# Nanobody edits against a Campylobacterota thioredoxin

Target, thioredoxin from Campylobacterota (possibly a single domain): MKKITISLILIVLTLLAHDFGNVPEKKLSQIKKDRPLMVMIGKTHCIWCDSMAPQIKEIKEQYPKTVIYYMNVDKAPLDAINNNISELPVQLFYDKNGKEVARHVGYINKKGLLEYLRKYGVLVE

Starting nanobody, numbered sequentially along the chain: EVQLVESGGGLVQAGESLRLSCAASGSTSNAFITGWYRQPPGKQREGVAAIFSFEPPGYAESVKGRFAISKANAKNTVYLQMNSLRPEDTAVYYCKVLRGGNAYWGQGTQVTVSS

Predicted starting complex, target first:
């Protein structure tokens, strides 16, 4: 097996893990909730969170004005318990008044996530 | 269900230490996250510290460096070590456990810090 092939596999694996692209990482307590937005909540070494990361990255690239944040519960356990985050991943949806209007627990693919983003007025096309 | 009992509260002088315990009964060995809250007199309950299993804990800024949360999984017990206590730490202290989409609270233990 050639060195180039091994290096490419290693690079791809590291690039796929927790790569949310242009999605900023913030604690829930630090997010200004003055507009419709979504918060993706995950952790390091979460296989379902890792499976969602590239799909959320694609959404942010396609809809750059859509407001999405990522929170890593490993870095924010107090924010997690304050918001009753008991399973991972979770997607929280907020309206323009900072009210949580929906949450989804577990894995959801790009198509399903776009449906949520549209339904709750978060998607900016 | 899950029942939580806090203990270790009391009256102490400023600068002293206390250790609170939160003993859980029922199936809490797989609790996702455990934390301590406090309710000072005349104020709303506020988060103090939280811990996942085997992850670094998180603290409120007002207690960082003075308080330490720890977990004894074999005993189904979470501790809050409170050092360098101040009068403003006076509160009823509660533990909280999240498990399976549910939140469970203890009944609280009083901590009073006199100057």
């Amino acid at each position: 097996m050639k060195k180039i092939t091994i290096s490419l596999i290693l690079i791809v694996l590291t690039l796929l893990a927790h790569d949310f692209g242009n999605v900023p990482e913030k604690k829930l307590s630090q997010i200004k909730k003055d507009r419709p937005l979504m918060v993706m909540i995950g952790k390091t070494h979460c296989i379902w969170c890792d499976s969602m990361a590239p799909q959320i990255k694609e959404i942010k690239e396609q809809y750059p004005k859509t407001v999405i944040y990522y929170m890593n519960v490993d870095k924010a356990p107090l924010d997690a318990i304050n918001n009753n985050i008991s399973e991972l991943p979770v997607q929280l949806f907020y309206d323009k008044n900072g009210k949580e209007v929906a949450r989804h627990v577990g894995y959801i693919n790009k198509k399903g996530l776009l449906e949520y983003l549209r339904k709750y007025g978060v998607l900016v096309e | 269900e899950v029942q939580l009992v806090e203990s270790g509260g009391g009256l102490v002088q400023a600068g002293e230490s206390l250790r609170l315990s939160c003993a859980a009964s029922g199936s809490t060995s797989n609790a996702f996250i455990t934390g301590w809250y406090r309710q000072p007199p005349g104020k709303q309950r506020e988060g103090v510290a939280a811990i996942f299993s085997f992850e670094p804990p998180g603290y409120a800024e007002s207690v960082k460096g003075r308080f330490a949360i720890s977990k004894a999984n074999a005993k189904n017990t979470v501790y809050l070590q409170m050092n360098s206590l101040r009068p403003e730490d006076t509160a009823v202290y509660y533990c909280k456990v999240l498990r399976g989409g549910n939140a469970y609270w203890g009944q609280g233990t009083q901590v009073t810090v006199s100057s």

Every structure and outcome here is computed by prediction, and none comes from a binding measurement.

## Design 1

Problem: Binder T34, in CDR1, only grazes target I81. Should T34→S go into affinity maturation?

Solution: It is optional, as predicted binding is about the same. Serine also grazes I81, so threonine's extra methyl group probably contributes little. The starting nanobody remains the parent sequence.

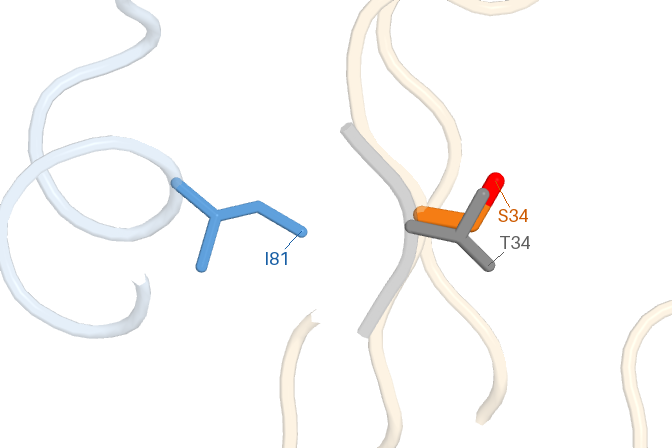
T34→S beside target I81, with the old side chain gray, the new one orange and target residues blue. Only one of the repeated predictions is pictured each time, with dashes for its possible hydrogen bonds; some don't hold up in repeat predictions, and the text doesn't count them.

## Design 2

Problem: Binder F32, in CDR1, rests against target loop residues I85, S86 and L88. What is the expected effect of F32→A?

Solution: It is expected to diminish binding. Alanine merely brushes S86, and binder F52 loses contact with target P77. A methyl group is probably too small to cover the loop. The edit is dropped.

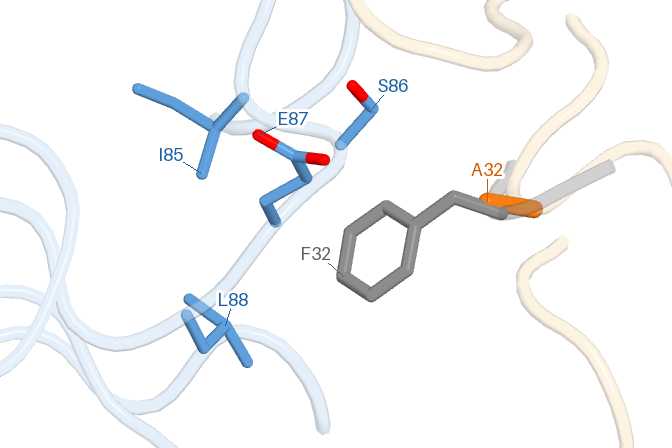
F32→A with target I85, S86, E87 and L88.

## Design 3

Problem: Binder G35, in CDR1, lightly touches target I81. Does G35→L do anything to binding?

Solution: Yes, it greatly weakens predicted binding and is discarded. No reliable bound arrangement emerges. Having no side chain, glycine may leave room for I81 that leucine would fill.

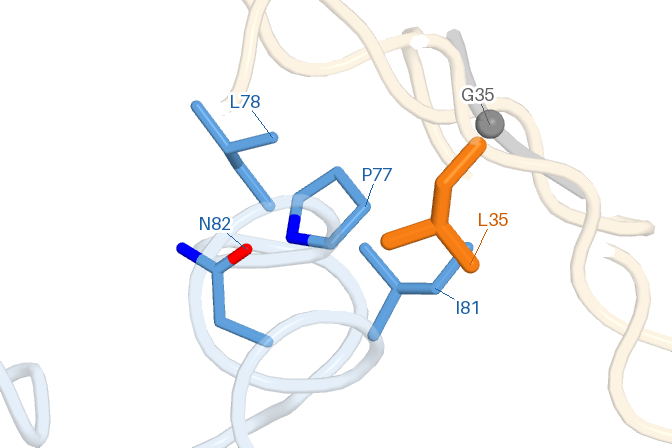
G35→L laid onto the parent's pose, with target P77, L78, I81 and N82.

## Design 4

Problem: The backbone of binder G101, in CDR3, hydrogen-bonds to target S86. Should G101→D be carried forward?

Solution: No, it seems to undermine binding in the prediction. Aspartate sits near target E87, and the like charges probably repel. The S86 bond shifts to binder G100, while binder F52 gains contact with target A80 and binder I33 loses target P77.

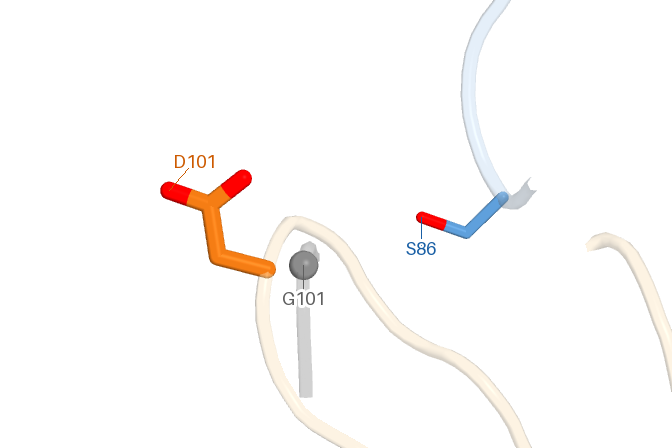
G101→D with target S86.

## Design 5

Problem: Binder F32 lies against target I85, S86 and L88. How is F32→S expected to affect binding?

Solution: It is expected to diminish binding and is not kept. Serine makes no lasting contact, while binder Y37 and F52 stop packing against target I81 and P77, respectively. A small polar group seems a poor substitute for the nonpolar ring.

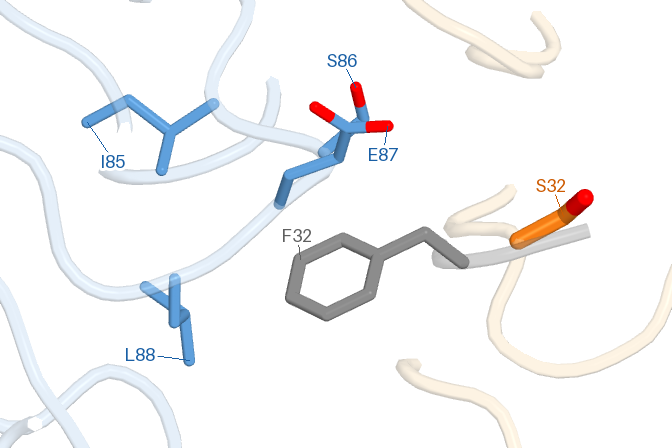
F32→S with target I85, S86, E87 and L88.

## Design 6

Problem: Binder A103, in CDR3, just reaches target N84. Does A103→I change binding at all?

Solution: Yes, it strengthens predicted binding. Isoleucine packs against N84, and binder Y37 gains a hydrogen bond to the backbone of target I81, although binder F52 loses target P77. The larger side chain probably fills spare room beside the loop. A103→I joins the parent sequence.

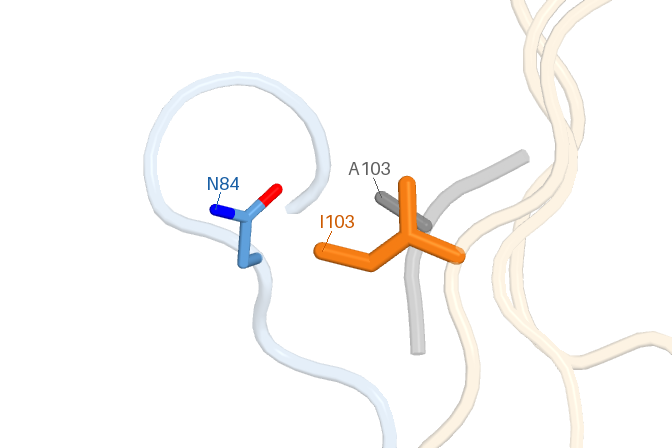
A103→I with target N84.

## Design 7

Problem: In the parent sequence, CDR1 residue I33 contacts target I81. Should I33→W go into affinity maturation?

Solution: No, modelled binding suffers. Tryptophan touches target V73, P77, A80 and I81 and hydrogen-bonds to the I85 backbone, but binder F32 loses I85, S86 and L88. The bulky ring appears to gain its contacts at the expense of a valuable neighbor.

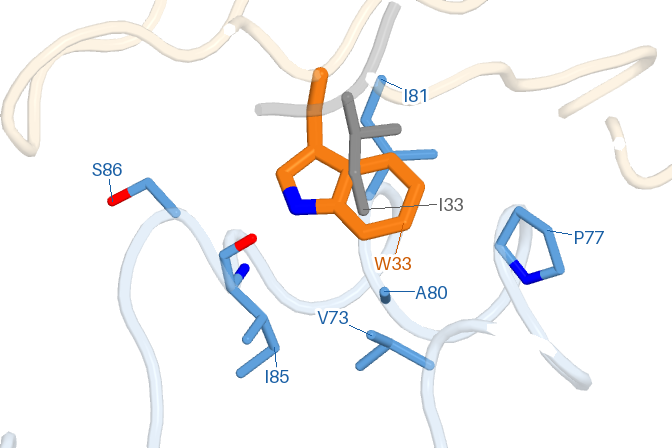
I33→W with target V73, P77, A80, I81, I85 and S86.

## Design 8

Problem: Binder L98, in CDR3, nestles among target I81, N84, I85 and S86. What effect is expected from L98→Y?

Solution: Binding is expected to fall sharply, so leucine stays. The complex cannot be placed with confidence. Tyrosine's long, rigid ring probably does not fit the space that leucine occupies.

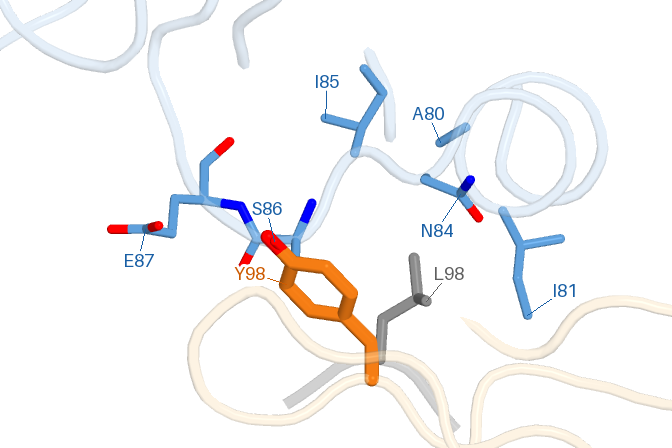
L98→Y laid onto the parent's pose, with target A80, I81 and N84 through E87.

## Design 9

Problem: Binder G100, in CDR3, skims target S86. Does G100→R do anything to binding?

Solution: Yes, it strengthens predicted binding. Arginine reaches target E87 and lies against it, and its positive charge plausibly complements the glutamate. The parent sequence now carries A103→I/G100→R.

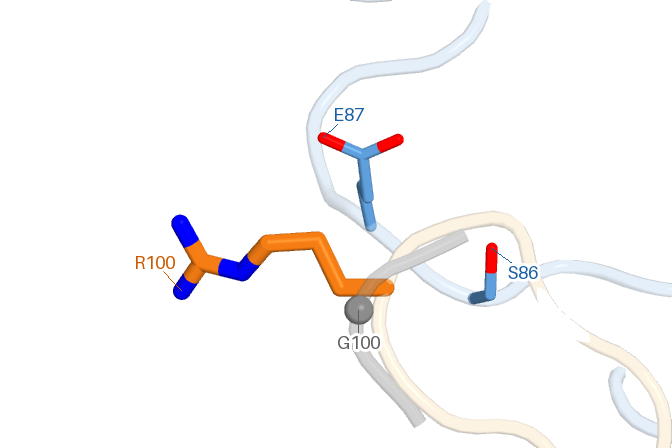
G100→R with target S86 and E87.

## Design 10

Problem: Binder R99, in CDR3, has no consistent contact with the target. Should R99→Q be carried forward?

Solution: It is optional, since predicted binding seems unaffected. Glutamine barely reaches target S86, suggesting that neither side chain does much at the interface. The parent sequence keeps R99.

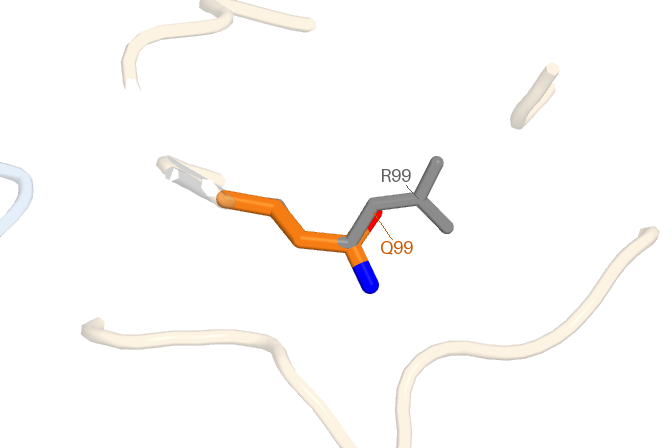
R99→Q, with no target residue close enough to be drawn.

## Design 11

Problem: With A103→I/G100→R in place, binder F32 still covers target I85, S86 and L88. What is the expected effect of F32→A on this parent sequence?

Solution: It is expected to diminish binding greatly and is dropped. Alanine keeps only S86, and binder Y37 loses its hydrogen bond to the backbone of target N82. The CDR3 edits apparently cannot replace the ring's contact with I85 and L88.

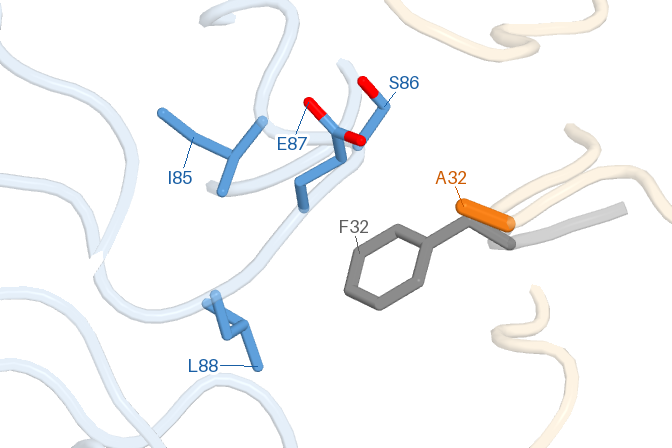
F32→A with target I85, S86, E87 and L88.

## Design 12

Problem: The ring of binder F32 meets target I85, S86 and L88. Does F32→Y change binding at all?

Solution: Yes, it weakens predicted binding, so phenylalanine stays. Tyrosine contacts only S86. Its hydroxyl may push the ring away from nonpolar I85 and L88, which suggests that being aromatic is not enough here.

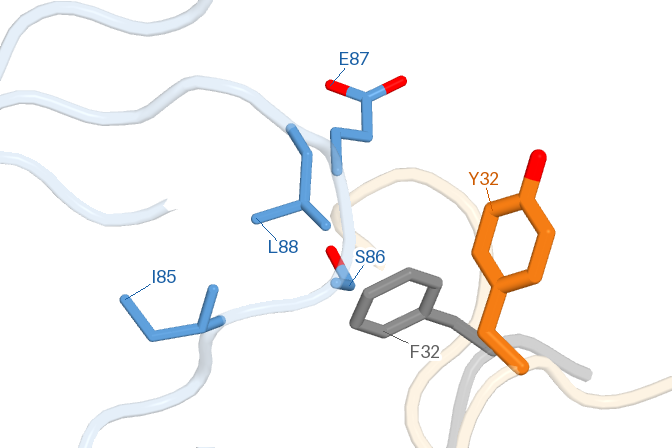
F32→Y with target I85, S86, E87 and L88.

## Design 13

Problem: Binder L98 sits against target I81, N84, I85 and S86. Should L98→W go into affinity maturation?

Solution: No, it seems to undermine modelled binding severely. No dependable pose is found. As with tyrosine, a large ring probably overfills a site suited to a compact aliphatic side chain.

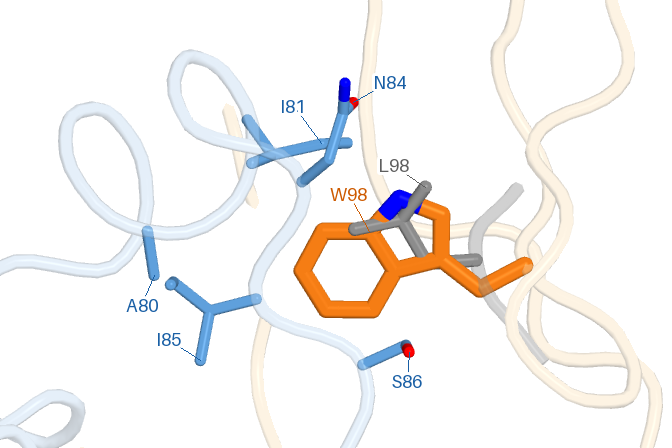
L98→W laid onto the parent's pose, with target A80, I81, N84, I85 and S86.

## Design 14

Problem: Binder K96, in CDR3, lies along target I81 and hydrogen-bonds to its backbone and to target N84. How is K96→V expected to affect binding?

Solution: A large loss is expected, and the edit is discarded. The binding mode becomes uncertain. Valine lacks lysine's reach and its amino group, so it probably cannot sustain those interactions.

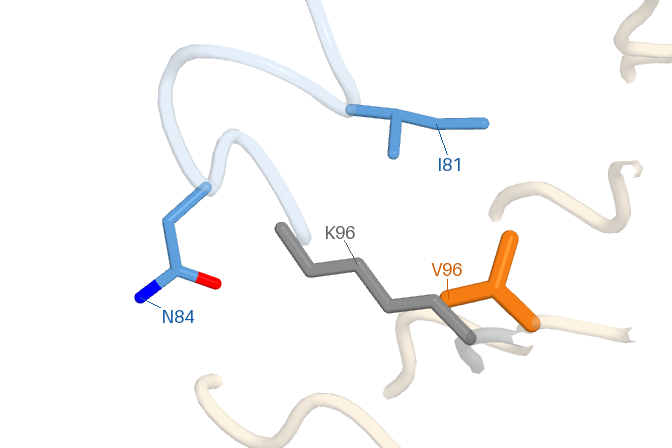
K96→V with target I81 and N84.

## Design 15

Problem: Binder G35 makes only glancing contact with target I81. Does G35→T do anything to binding?

Solution: Yes, predicted binding is much weaker, so the edit is dropped. The nanobody has no well-supported position on the target. Threonine is smaller and more polar than leucine, yet may still crowd I81.

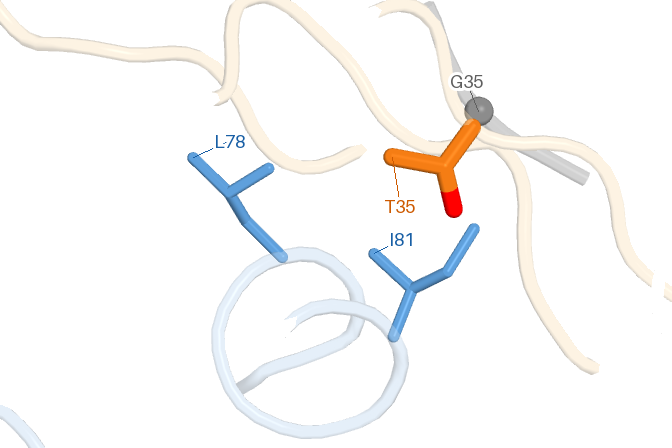
G35→T laid onto the parent's pose, with target L78 and I81.

## Design 16

Problem: Binder G35 just touches target I81. Should G35→D be carried forward?

Solution: No, it greatly undermines predicted binding. No trustworthy complex results. Aspartate probably causes similar crowding, and burying its charge beside nonpolar I81 could add to the cost.

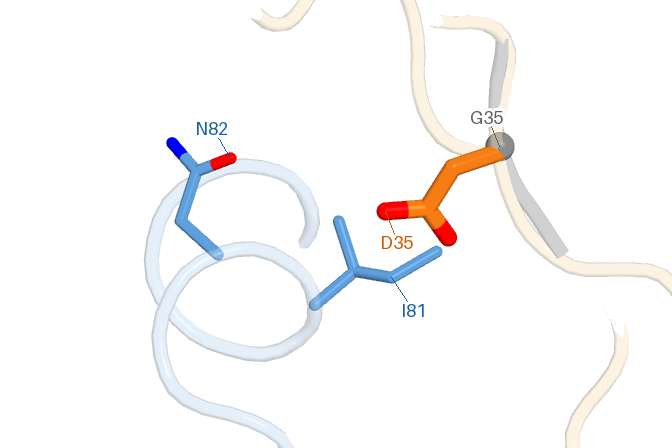
G35→D laid onto the parent's pose, with target I81 and N82.

## Design 17

Problem: Binder G35 brushes target I81. What is the expected effect of G35→I?

Solution: It is expected to diminish binding greatly, so glycine stays. Again the pose is unreliable. Nonpolar, polar and charged replacements all fare badly, pointing to a lack of space or a need for glycine's backbone flexibility.

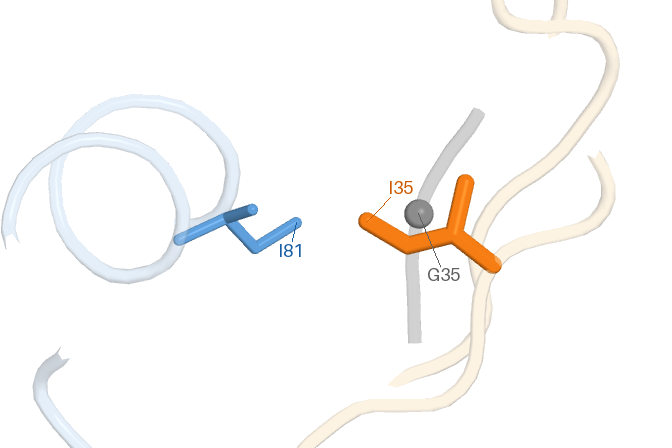
G35→I with target I81.

## Design 18

Problem: In the parent sequence, CDR2 residue F52 contacts target K43 and V73. Does F52→L change binding at all?

Solution: Yes, it strengthens predicted binding. Leucine keeps V73, gives up K43 and restores the contact with target P77 lost in design 6. The smaller side chain probably fits this nonpolar helical patch more closely. F52→L is kept.

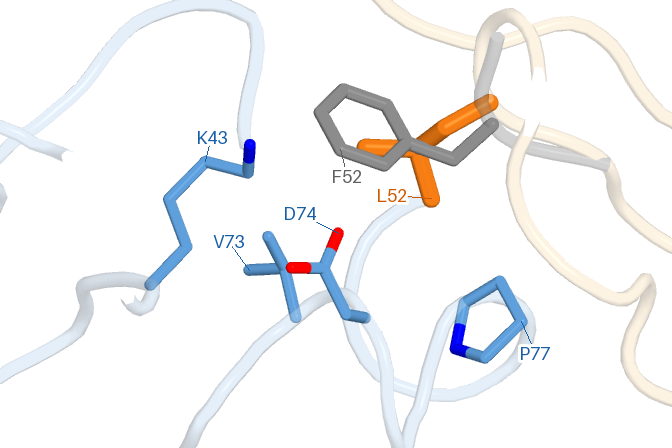
F52→L with target K43, V73, D74 and P77.

## What the predictions favor

The best design carries F52→L/G100→R/A103→I. Its predicted binding is far better than that of the starting nanobody, and its interface is modelled with confidence.

Final sequence: EVQLVESGGGLVQAGESLRLSCAASGSTSNAFITGWYRQPPGKQREGVAAILSFEPPGYAESVKGRFAISKANAKNTVYLQMNSLRPEDTAVYYCKVLRRGNIYWGQGTQVTVSS

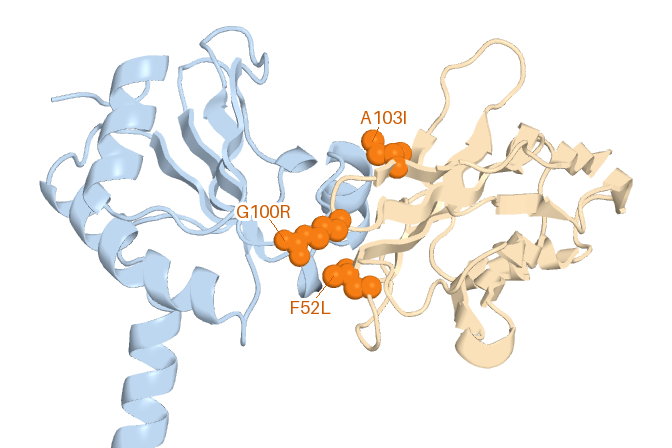
The final complex, with the target pale blue, the binder pale orange and side chains that differ from the start as orange spheres.

On the target's helical surface, the predictions favor nonpolar side chains of modest size. Binder L52 meets target V73 and P77, binder I33 meets P77 and I81, and binder A50 meets P77, L78 and I81. Target I81 is central: binder K96 bonds to its backbone and to target N84, while framework residue Y37 bonds to I81 and N82. Binder position 35, next to I81, favors glycine over every replacement tried.

Along the target's loop, from N84 to L88, the predictions favor phenylalanine at binder position 32, leucine at 98 and isoleucine at 103. Binder R100 forms a salt bridge with target E87 in the final model, and the backbone of binder G101 bonds to target S86. Binder E55 remains near the like-charged target D74, but no design tests it.

The edits to avoid are small or hydroxyl-bearing replacements at binder position 32, bulky rings at 33 or 98, added side chains at 35, a short nonpolar residue at 96 and negative charge at 101. Positions 34 and 99 tolerate the edits tried, with little predicted effect.